Biochemist: The target is a bacterial cobalt transporter, or possibly one domain of it, and the site is a mostly helical surface. The binder is an antibody Fv.

Target: MHVTNEDHSHCGCCHDHGHEHEHMHDHEHNEHAHGEQSMDEDTAVLAYMLDHNKHHAQELAVIAKHLREQGKEDAAAQVERGVEDFEKGNMRLSIALSLLK

Starting Fv: VH: EVQLVESGGGLVQPGGSLRLSCAASGFPFKKHYMHWVRQSPGKGLEWVARIYPKYGTTRYADSVKGRFTISADTSKNTAYLQMNSLRAEDTAIYYCSRESKNYPLKLEYWGQGTLVTVSS VL: DIQMTQSPILLSASVGDRVTITCRASQDDDSILAWYQQRTNGSPRLLIYSFSVLASGVPSRFSGSRSGTDFTLTISSLQPEDIADYYCQQASVGYSTFGAGTKVEIK

Backbone model:
Amino acid sequence: MHVTNEDHSHCGCCHDHGHEHEHMHDHEHNEHAHGEQSMDEDTAVLAYMLDHNKHHAQELAVIAKHLREQGKEDAAAQVERGVEDFEKGNMRLSIALSLLK
Amino acid sequence: EVQLVESGGGLVQPGGSLRLSCAASGFPFKKHYMHWVRQSPGKGLEWVARIYPKYGTTRYADSVKGRFTISADTSKNTAYLQMNSLRAEDTAIYYCSRESKNYPLKLEYWGQGTLVTVSS
Amino acid sequence: DIQMTQSPILLSASVGDRVTITCRASQDDDSILAWYQQRTNGSPRLLIYSFSVLASGVPSRFSGSRSGTDFTLTISSLQPEDIADYYCQQASVGYSTFGAGTKVEIK
């Protein structure tokens, strides 16, 4: 069920071999001489969290669809309501992010 | 660069069916919500349906629920609107639109529209 | 559900005038509000999103603001190419609602 995904046959001591990683992108600030402008750290964290929240909301919607196909109507309905709550929260966060631009 | 081209509109009698297509290019199609929005003479704009192509998850306006089905074919980068049990009030120009990846319901890109006329 | 009341329905103004279009929401719902322009025979064009953020490529004479449930689109100096219909949009989870539209014309 888990993918500690490693593409890791590389330098002797190096490893980016996989264990489960945090989904935070705090380590991925690949600025290579391309203008060193960066977002405020709070804005960057907000954008990262919003992107991940949107992804999770869509995965939950798929789960709800599968639960309905299994005839588990009450559980599916609760997951669907949860997705709606996440989408509303994501809308608020996206407005905040656009105002911080 | 981003292009949306609707097709499939035409004249149809009440009770009939019609399928609209929205051919998309210039962006990662399956990772953007696609919307149908219609515009009837004198009534302005009305949102109809949306789909997230990667997962096939959909939403519909109450006025079309049960009669219209939005779908997407990610191999063809095309969204569809199957319209059944058409009524005179469904007469409109139908636009497809792409939602921004980062901002819900920011409809930045629109096609040219395709006219659907429901008349006997 | 949220009802959007857009006013005026028709706005006649001269080139160079400051014009103001208002949408009033029936509830204090923080759903995203956007403004669209549609010229004759054209497709809708996004002008403003998130109440006041100018969309890419939109001239700076356009601006958006909100006060409570009142949302305003302003054109600081009307130009001939601004003759169009204007629509506000409010969105909530699972649906979207547009205002009835405002036709802007030169008098």

Structural biologist: All structures and binding effects here are computed estimates, untested by experiment. H: and L: mark the antibody's heavy and light chains, each numbered sequentially; unprefixed residues are the target's.

Biochemist: The starting Fv has no reliable pose, so its contacts are unknown. Does the first round, L:leucine 33 to valine in CDR-L1, tend to improve or spoil binding?

Structural biologist: Neither, by prediction. The pose stays uncertain, and the starting design remains our baseline.

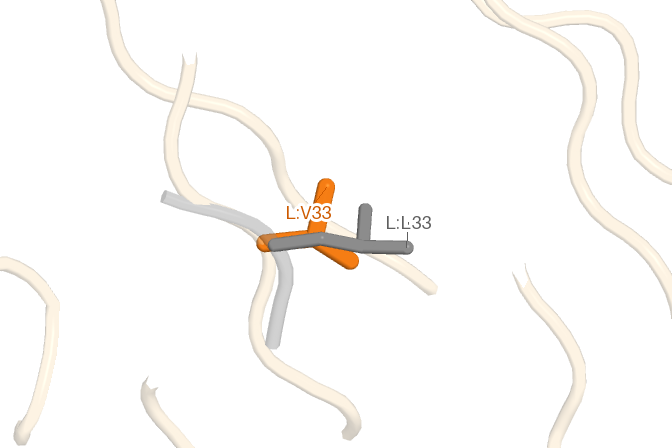
L:leucine 33 to valine, old side chain gray and new orange, with no target residue (blue in other close-ups) near enough to draw. These views use one predicted model apiece and draw its polar contacts as dashes; only those that persist from model to model count as bonds in the text.

Biochemist: Tell me what L:glycine 94 to leucine, in CDR-L3, does to affinity.

Structural biologist: It leaves predicted affinity about unchanged, with the pose still unresolved.

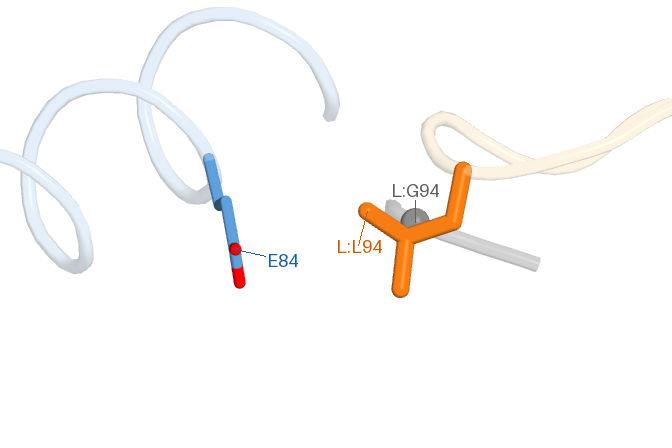
L:glycine 94 to leucine, with target Glu84.

Biochemist: I'm tempted to drop H:leucine 105 to isoleucine, in CDR-H3. Would I miss a better binder?

Structural biologist: No, it's predicted to bind about the same. The isoleucine finds no lasting contact with the target.

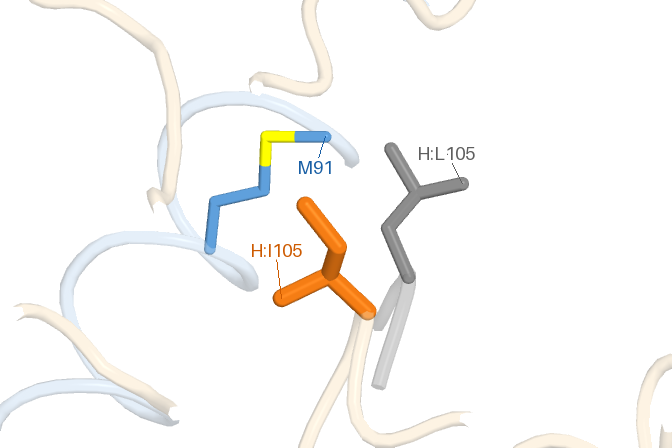
H:leucine 105 to isoleucine, with target Met91.

Biochemist: Is H:tyrosine 103 to phenylalanine, in the same loop, tighter or looser than the baseline?

Structural biologist: Neither; computed affinity roughly matches. Removing the hydroxyl doesn't settle the pose.

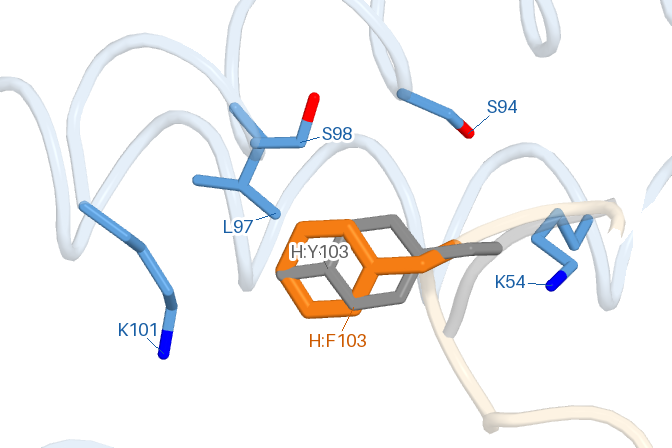
H:tyrosine 103 to phenylalanine, with target Leu97, Ser98 and Lys101.

Biochemist: Does L:serine 50 to lysine, in CDR-L2, improve or spoil binding?

Structural biologist: It's predicted to spoil it. Neither version has a dependable pose, so contacts can't say why. The baseline stands.

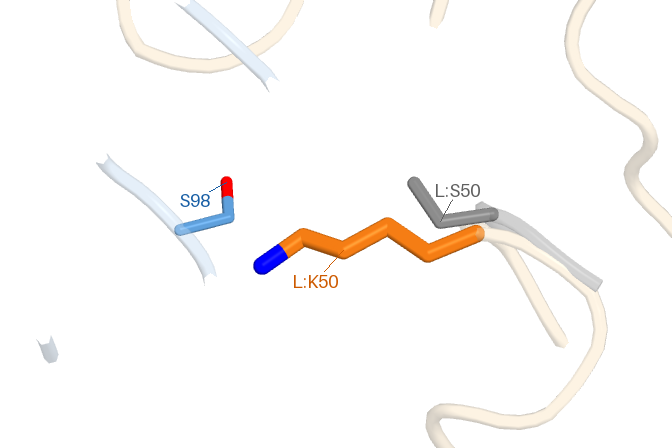
L:serine 50 to lysine, with target Ser98.

Biochemist: What does H:proline 104 to leucine, in CDR-H3, do to affinity?

Structural biologist: It raises predicted affinity greatly and becomes the baseline. There is now a credible pose, with H:Leu104 against Asn90 and Ser94 and its backbone hydrogen-bonded to Ser94. Proline constrains the backbone and lacks an amide hydrogen, so leucine may let the loop fit the helix while adding packing surface.

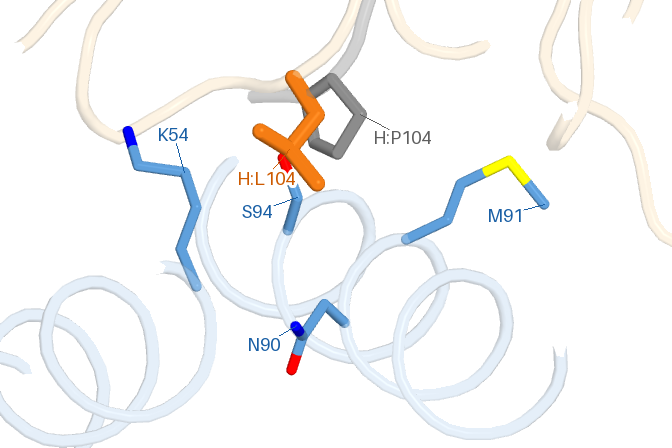
H:proline 104 to leucine, with target Lys54, Asn90, Met91 and Ser94.

Biochemist: In this baseline, H:Leu105 grazes Met91. Would skipping H:leucine 105 to isoleucine now mean missing a better binder?

Structural biologist: No, drop it; modelled binding declines. Isoleucine rests more fully against Met91, but the pose moves. Branching next to the backbone may disturb the loop's fit.

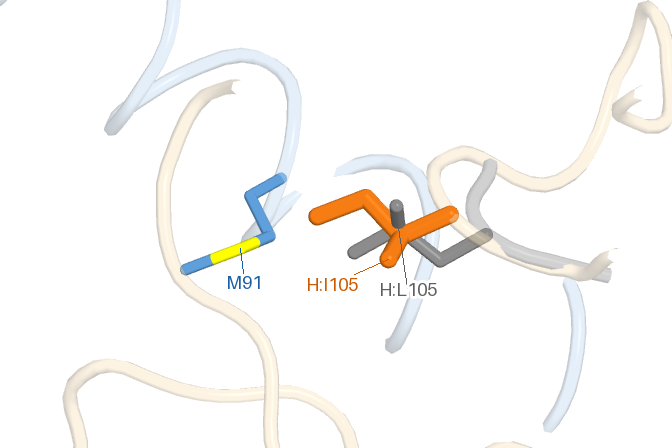
H:leucine 105 to isoleucine, overlaid beside target Met91.

Biochemist: The next round combines H:tyrosine 52 to glutamine, H:tyrosine 55 to valine and H:serine 100 to threonine. In CDR-H2, H:Tyr52 lies against Lys54, His55 and Gln58, hydrogen-bonding to His55, while H:Tyr55 meets Gln58 and Val62. In CDR-H3, H:Ser100 brushes Lys54. Tighter or looser?

Structural biologist: Far looser, by prediction, and the pose is no longer trustworthy. Losing both aromatic rings probably removes important packing, though no single edit can be blamed.

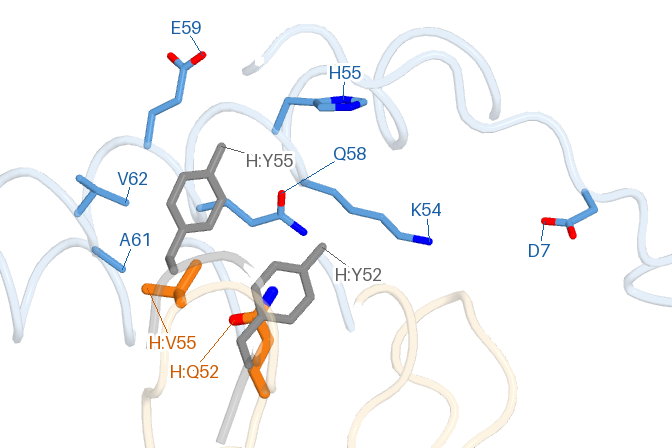
H:tyrosine 52 to glutamine and H:tyrosine 55 to valine, with target Lys54, His55, Gln58 and Val62.

Biochemist: Now take H:arginine 59 to asparagine, H:lysine 101 to histidine and L:serine 31 to lysine. H:Arg59 in CDR-H2 forms a salt bridge with Glu87. H:Lys101 in CDR-H3 touches Asp51, its backbone hydrogen-bonding to Lys54. L:Ser31 in CDR-L1 skims Met91. Do they improve or spoil binding?

Structural biologist: Together they spoil predicted binding, so none is kept. H:His101 retains the old contacts and adds a hydrogen bond to Asp51, L:Lys31 grazes Met91 and Ile95, and H:Asn59 loses Glu87. The missing salt bridge is a plausible cause, but packing also changes elsewhere, with H:Tyr33 leaving Lys54 and Gln58.

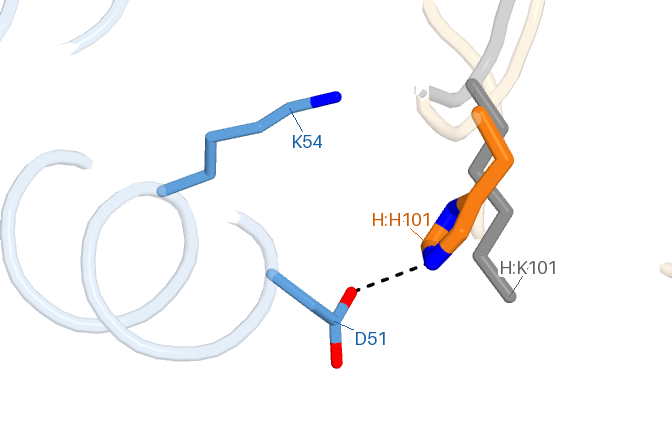
H:lysine 101 to histidine, with target Asp51 and Lys54.

Biochemist: H:Lys54 in CDR-H2 has no consistent target partner. What does H:lysine 54 to asparagine do to affinity?

Structural biologist: It leaves computed affinity about where it is. The asparagine only just reaches His55, and L:Tyr49 picks up Ser98 without evident benefit. Lysine stays.

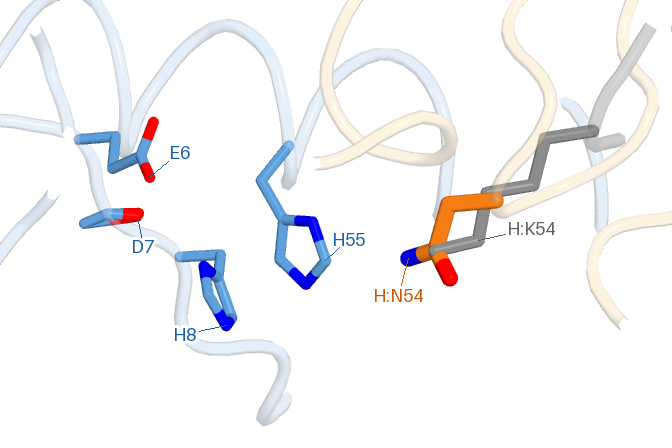
H:lysine 54 to asparagine, with target Glu6, Asp7, His8 and His55.

Biochemist: H:Asn102 in CDR-H3 hydrogen-bonds to Ser94 through its backbone. Would dropping H:asparagine 102 to leucine cost me a better binder?

Structural biologist: No, expected binding is similar. Leucine keeps that bond and adds packing against Ala47, Asp51 and Leu97. Elsewhere H:Leu104 gains Met91 but H:Tyr33 loses its packing against Gln58, so the changes may cancel.

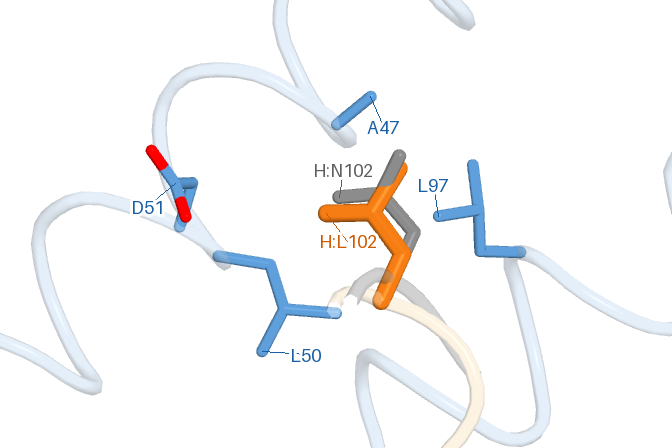
H:asparagine 102 to leucine, with target Ala47, Leu50, Asp51 and Leu97.

Biochemist: H:Tyr55 still sits against Gln58 and Val62. Is H:tyrosine 55 to leucine tighter or looser than the baseline?

Structural biologist: Much tighter in the prediction, so it carries forward. Leucine nestles against His55, Gln58 and Glu59, while H:Lys31 in CDR-H1 gains a salt bridge to Asp51 and a backbone hydrogen bond to Lys54. The smaller hydrophobic side chain may let both loops seat better on the helix.

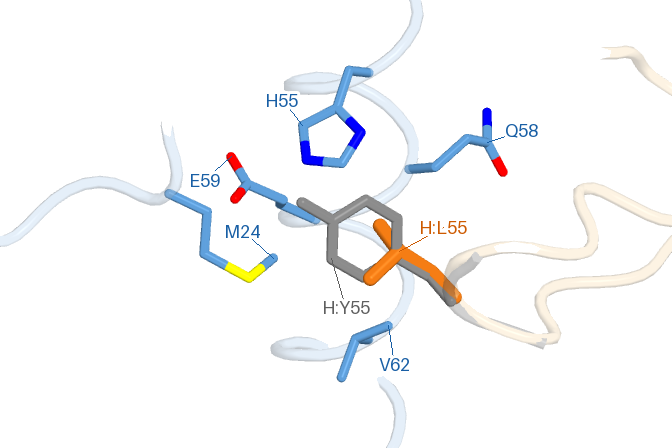
H:tyrosine 55 to leucine, with target His55, Gln58, Glu59 and Val62.

Biochemist: L:Val53 in CDR-L2 leans on Ser98. Does L:valine 53 to asparagine help or hurt binding?

Structural biologist: It seems to do neither in the model. Asparagine keeps the contact and hydrogen-bonds to the Ser98 backbone as the pose adjusts. That bond may only repay the cost of stripping water from the amide. Valine remains.

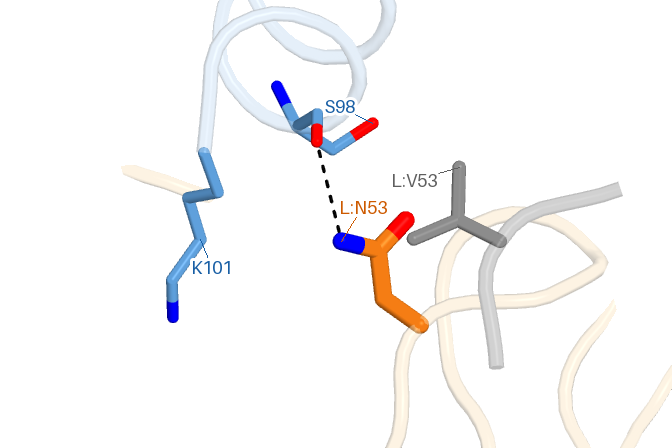
L:valine 53 to asparagine, with target Ser98 and Lys101.

Biochemist: Tell me what H:arginine 59 to histidine does to affinity, given the arginine's salt bridge with Glu87.

Structural biologist: It lowers predicted affinity. Histidine scarcely reaches Glu87, the pose changes, and H:Thr57 loses Ala61. Like asparagine earlier, histidine is shorter and largely neutral, suggesting this position needs reach and positive charge.

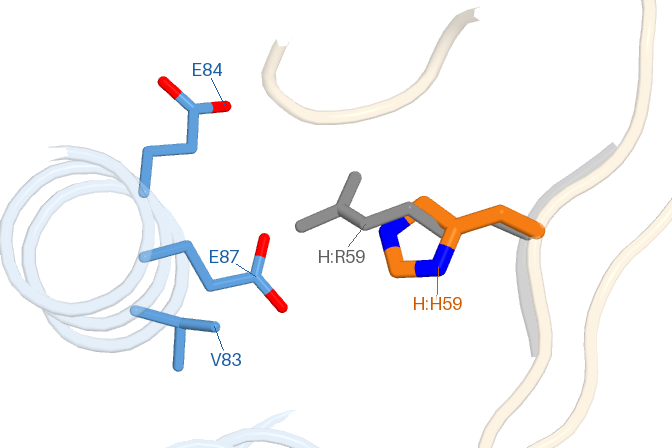
H:arginine 59 to histidine, with target Val83, Glu84 and Glu87.

Biochemist: Another round joins H:asparagine 102 to phenylalanine, L:serine 31 to leucine and L:leucine 33 to valine. H:Asn102 now touches Leu97 besides bonding to Ser94, L:Ser31 brushes Met91 and Ile95, and L:Leu33 has no regular target contact. Would I miss anything by dropping the set?

Structural biologist: Yes, keep it; it's predicted to bind better and becomes the baseline. H:Phe102 lies against His32, Ala47 and Asp51, retaining the backbone bond. Contacts at both light-chain positions are unchanged, while the L:Gly94 backbone gains a hydrogen bond to Glu87. The ring's packing may help, but the credit belongs to the set.

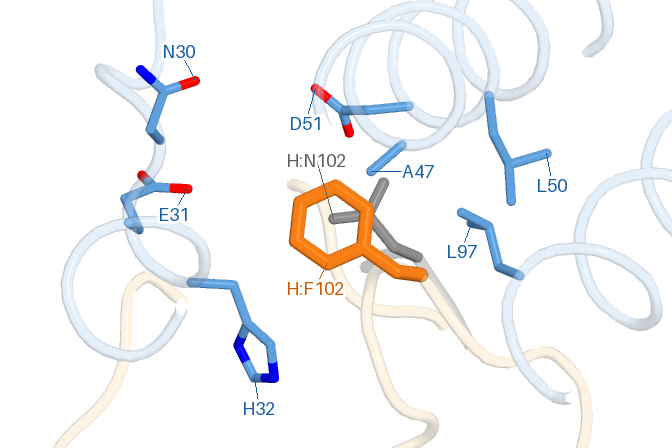
H:asparagine 102 to phenylalanine, with target His32, Ala47, Asp51 and Leu97.

Biochemist: H:Leu55 contacts His55, Gln58 and Glu59. Is H:leucine 55 to glycine tighter or looser?

Structural biologist: Far looser, as modelled. Glycine manages only a glancing contact with Val62, and H:Tyr33, H:Phe102 and L:Val53 lose packing too. Leucine's advantage over tyrosine therefore probably reflects fit, since shrinking all the way to glycine hurts.

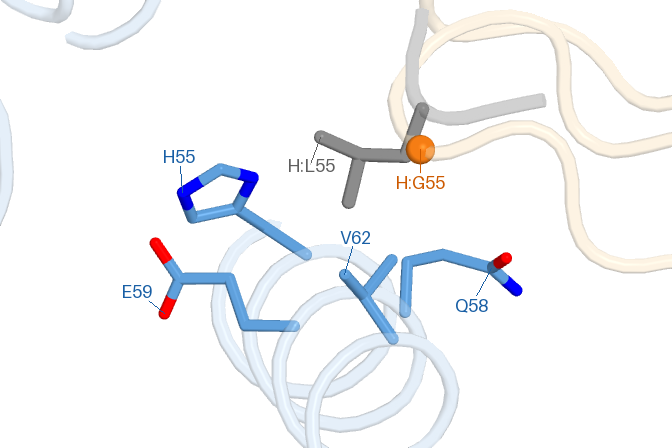
H:leucine 55 to glycine, with target His55, Gln58, Glu59 and Val62.

Biochemist: With H:Phe102 against His32, Ala47 and Asp51, what does H:phenylalanine 102 to leucine do to affinity?

Structural biologist: Predicted affinity hardly changes, so phenylalanine stays. Leucine trades His32 for Leu50 and Leu97 and keeps the backbone bond to Ser94. The pose moves, and L:Gly94 loses its bond to Glu87. An aromatic ring seems unnecessary here.

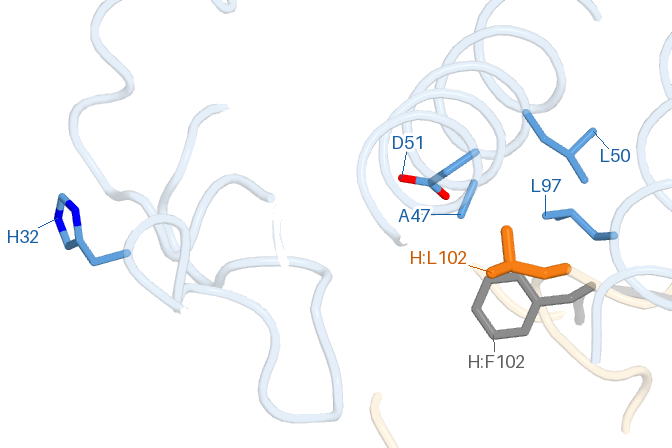
H:phenylalanine 102 to leucine, with target His32, Ala47, Leu50, Asp51 and Leu97.

Biochemist: Which design comes out best overall?

Structural biologist: The one carrying H:Leu55, H:Phe102, H:Leu104, L:Leu31 and L:Val33. It is predicted to bind far better than the start, with a confidently modelled interface.

Its sequence: VH: EVQLVESGGGLVQPGGSLRLSCAASGFPFKKHYMHWVRQSPGKGLEWVARIYPKLGTTRYADSVKGRFTISADTSKNTAYLQMNSLRAEDTAIYYCSRESKFYLLKLEYWGQGTLVTVSS VL: DIQMTQSPILLSASVGDRVTITCRASQDDDLIVAWYQQRTNGSPRLLIYSFSVLASGVPSRFSGSRSGTDFTLTISSLQPEDIADYYCQQASVGYSTFGAGTKVEIK

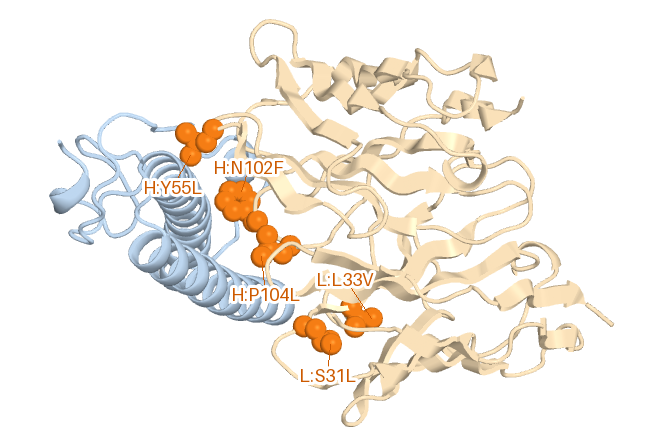
The whole final complex, target pale blue and binder pale orange, with side chains that differ from the start as orange spheres.

Biochemist: So what does this target want from a binder?

Structural biologist: The predictions favor medium-sized hydrophobic side chains against its helices: H:Leu104 at Asn90, Met91 and Ser94, and H:Leu55 at His55, Gln58 and Glu59. They also favor a long, positive side chain, H:Arg59, facing Glu87. Position H:102 is more tolerant, bonding to Ser94 through its backbone as asparagine, leucine or phenylalanine.

Other modelled contacts are less well tested. H:Tyr33 and H:Tyr52 hydrogen-bond to Gln58 and His55 respectively, H:Lys31 and H:Lys101 pair with Asp51, and H:Arg50 pairs with Glu87. L:Ile32 and L:Phe51 cover Ile95.

The predictions argue against proline at H:104, glycine at H:55, short neutral residues at H:59, isoleucine at H:105 beside H:Leu104 and, in the starting design at least, lysine at L:50. An added contact is not enough by itself; it seems to help only when the rest of the interface stays well seated.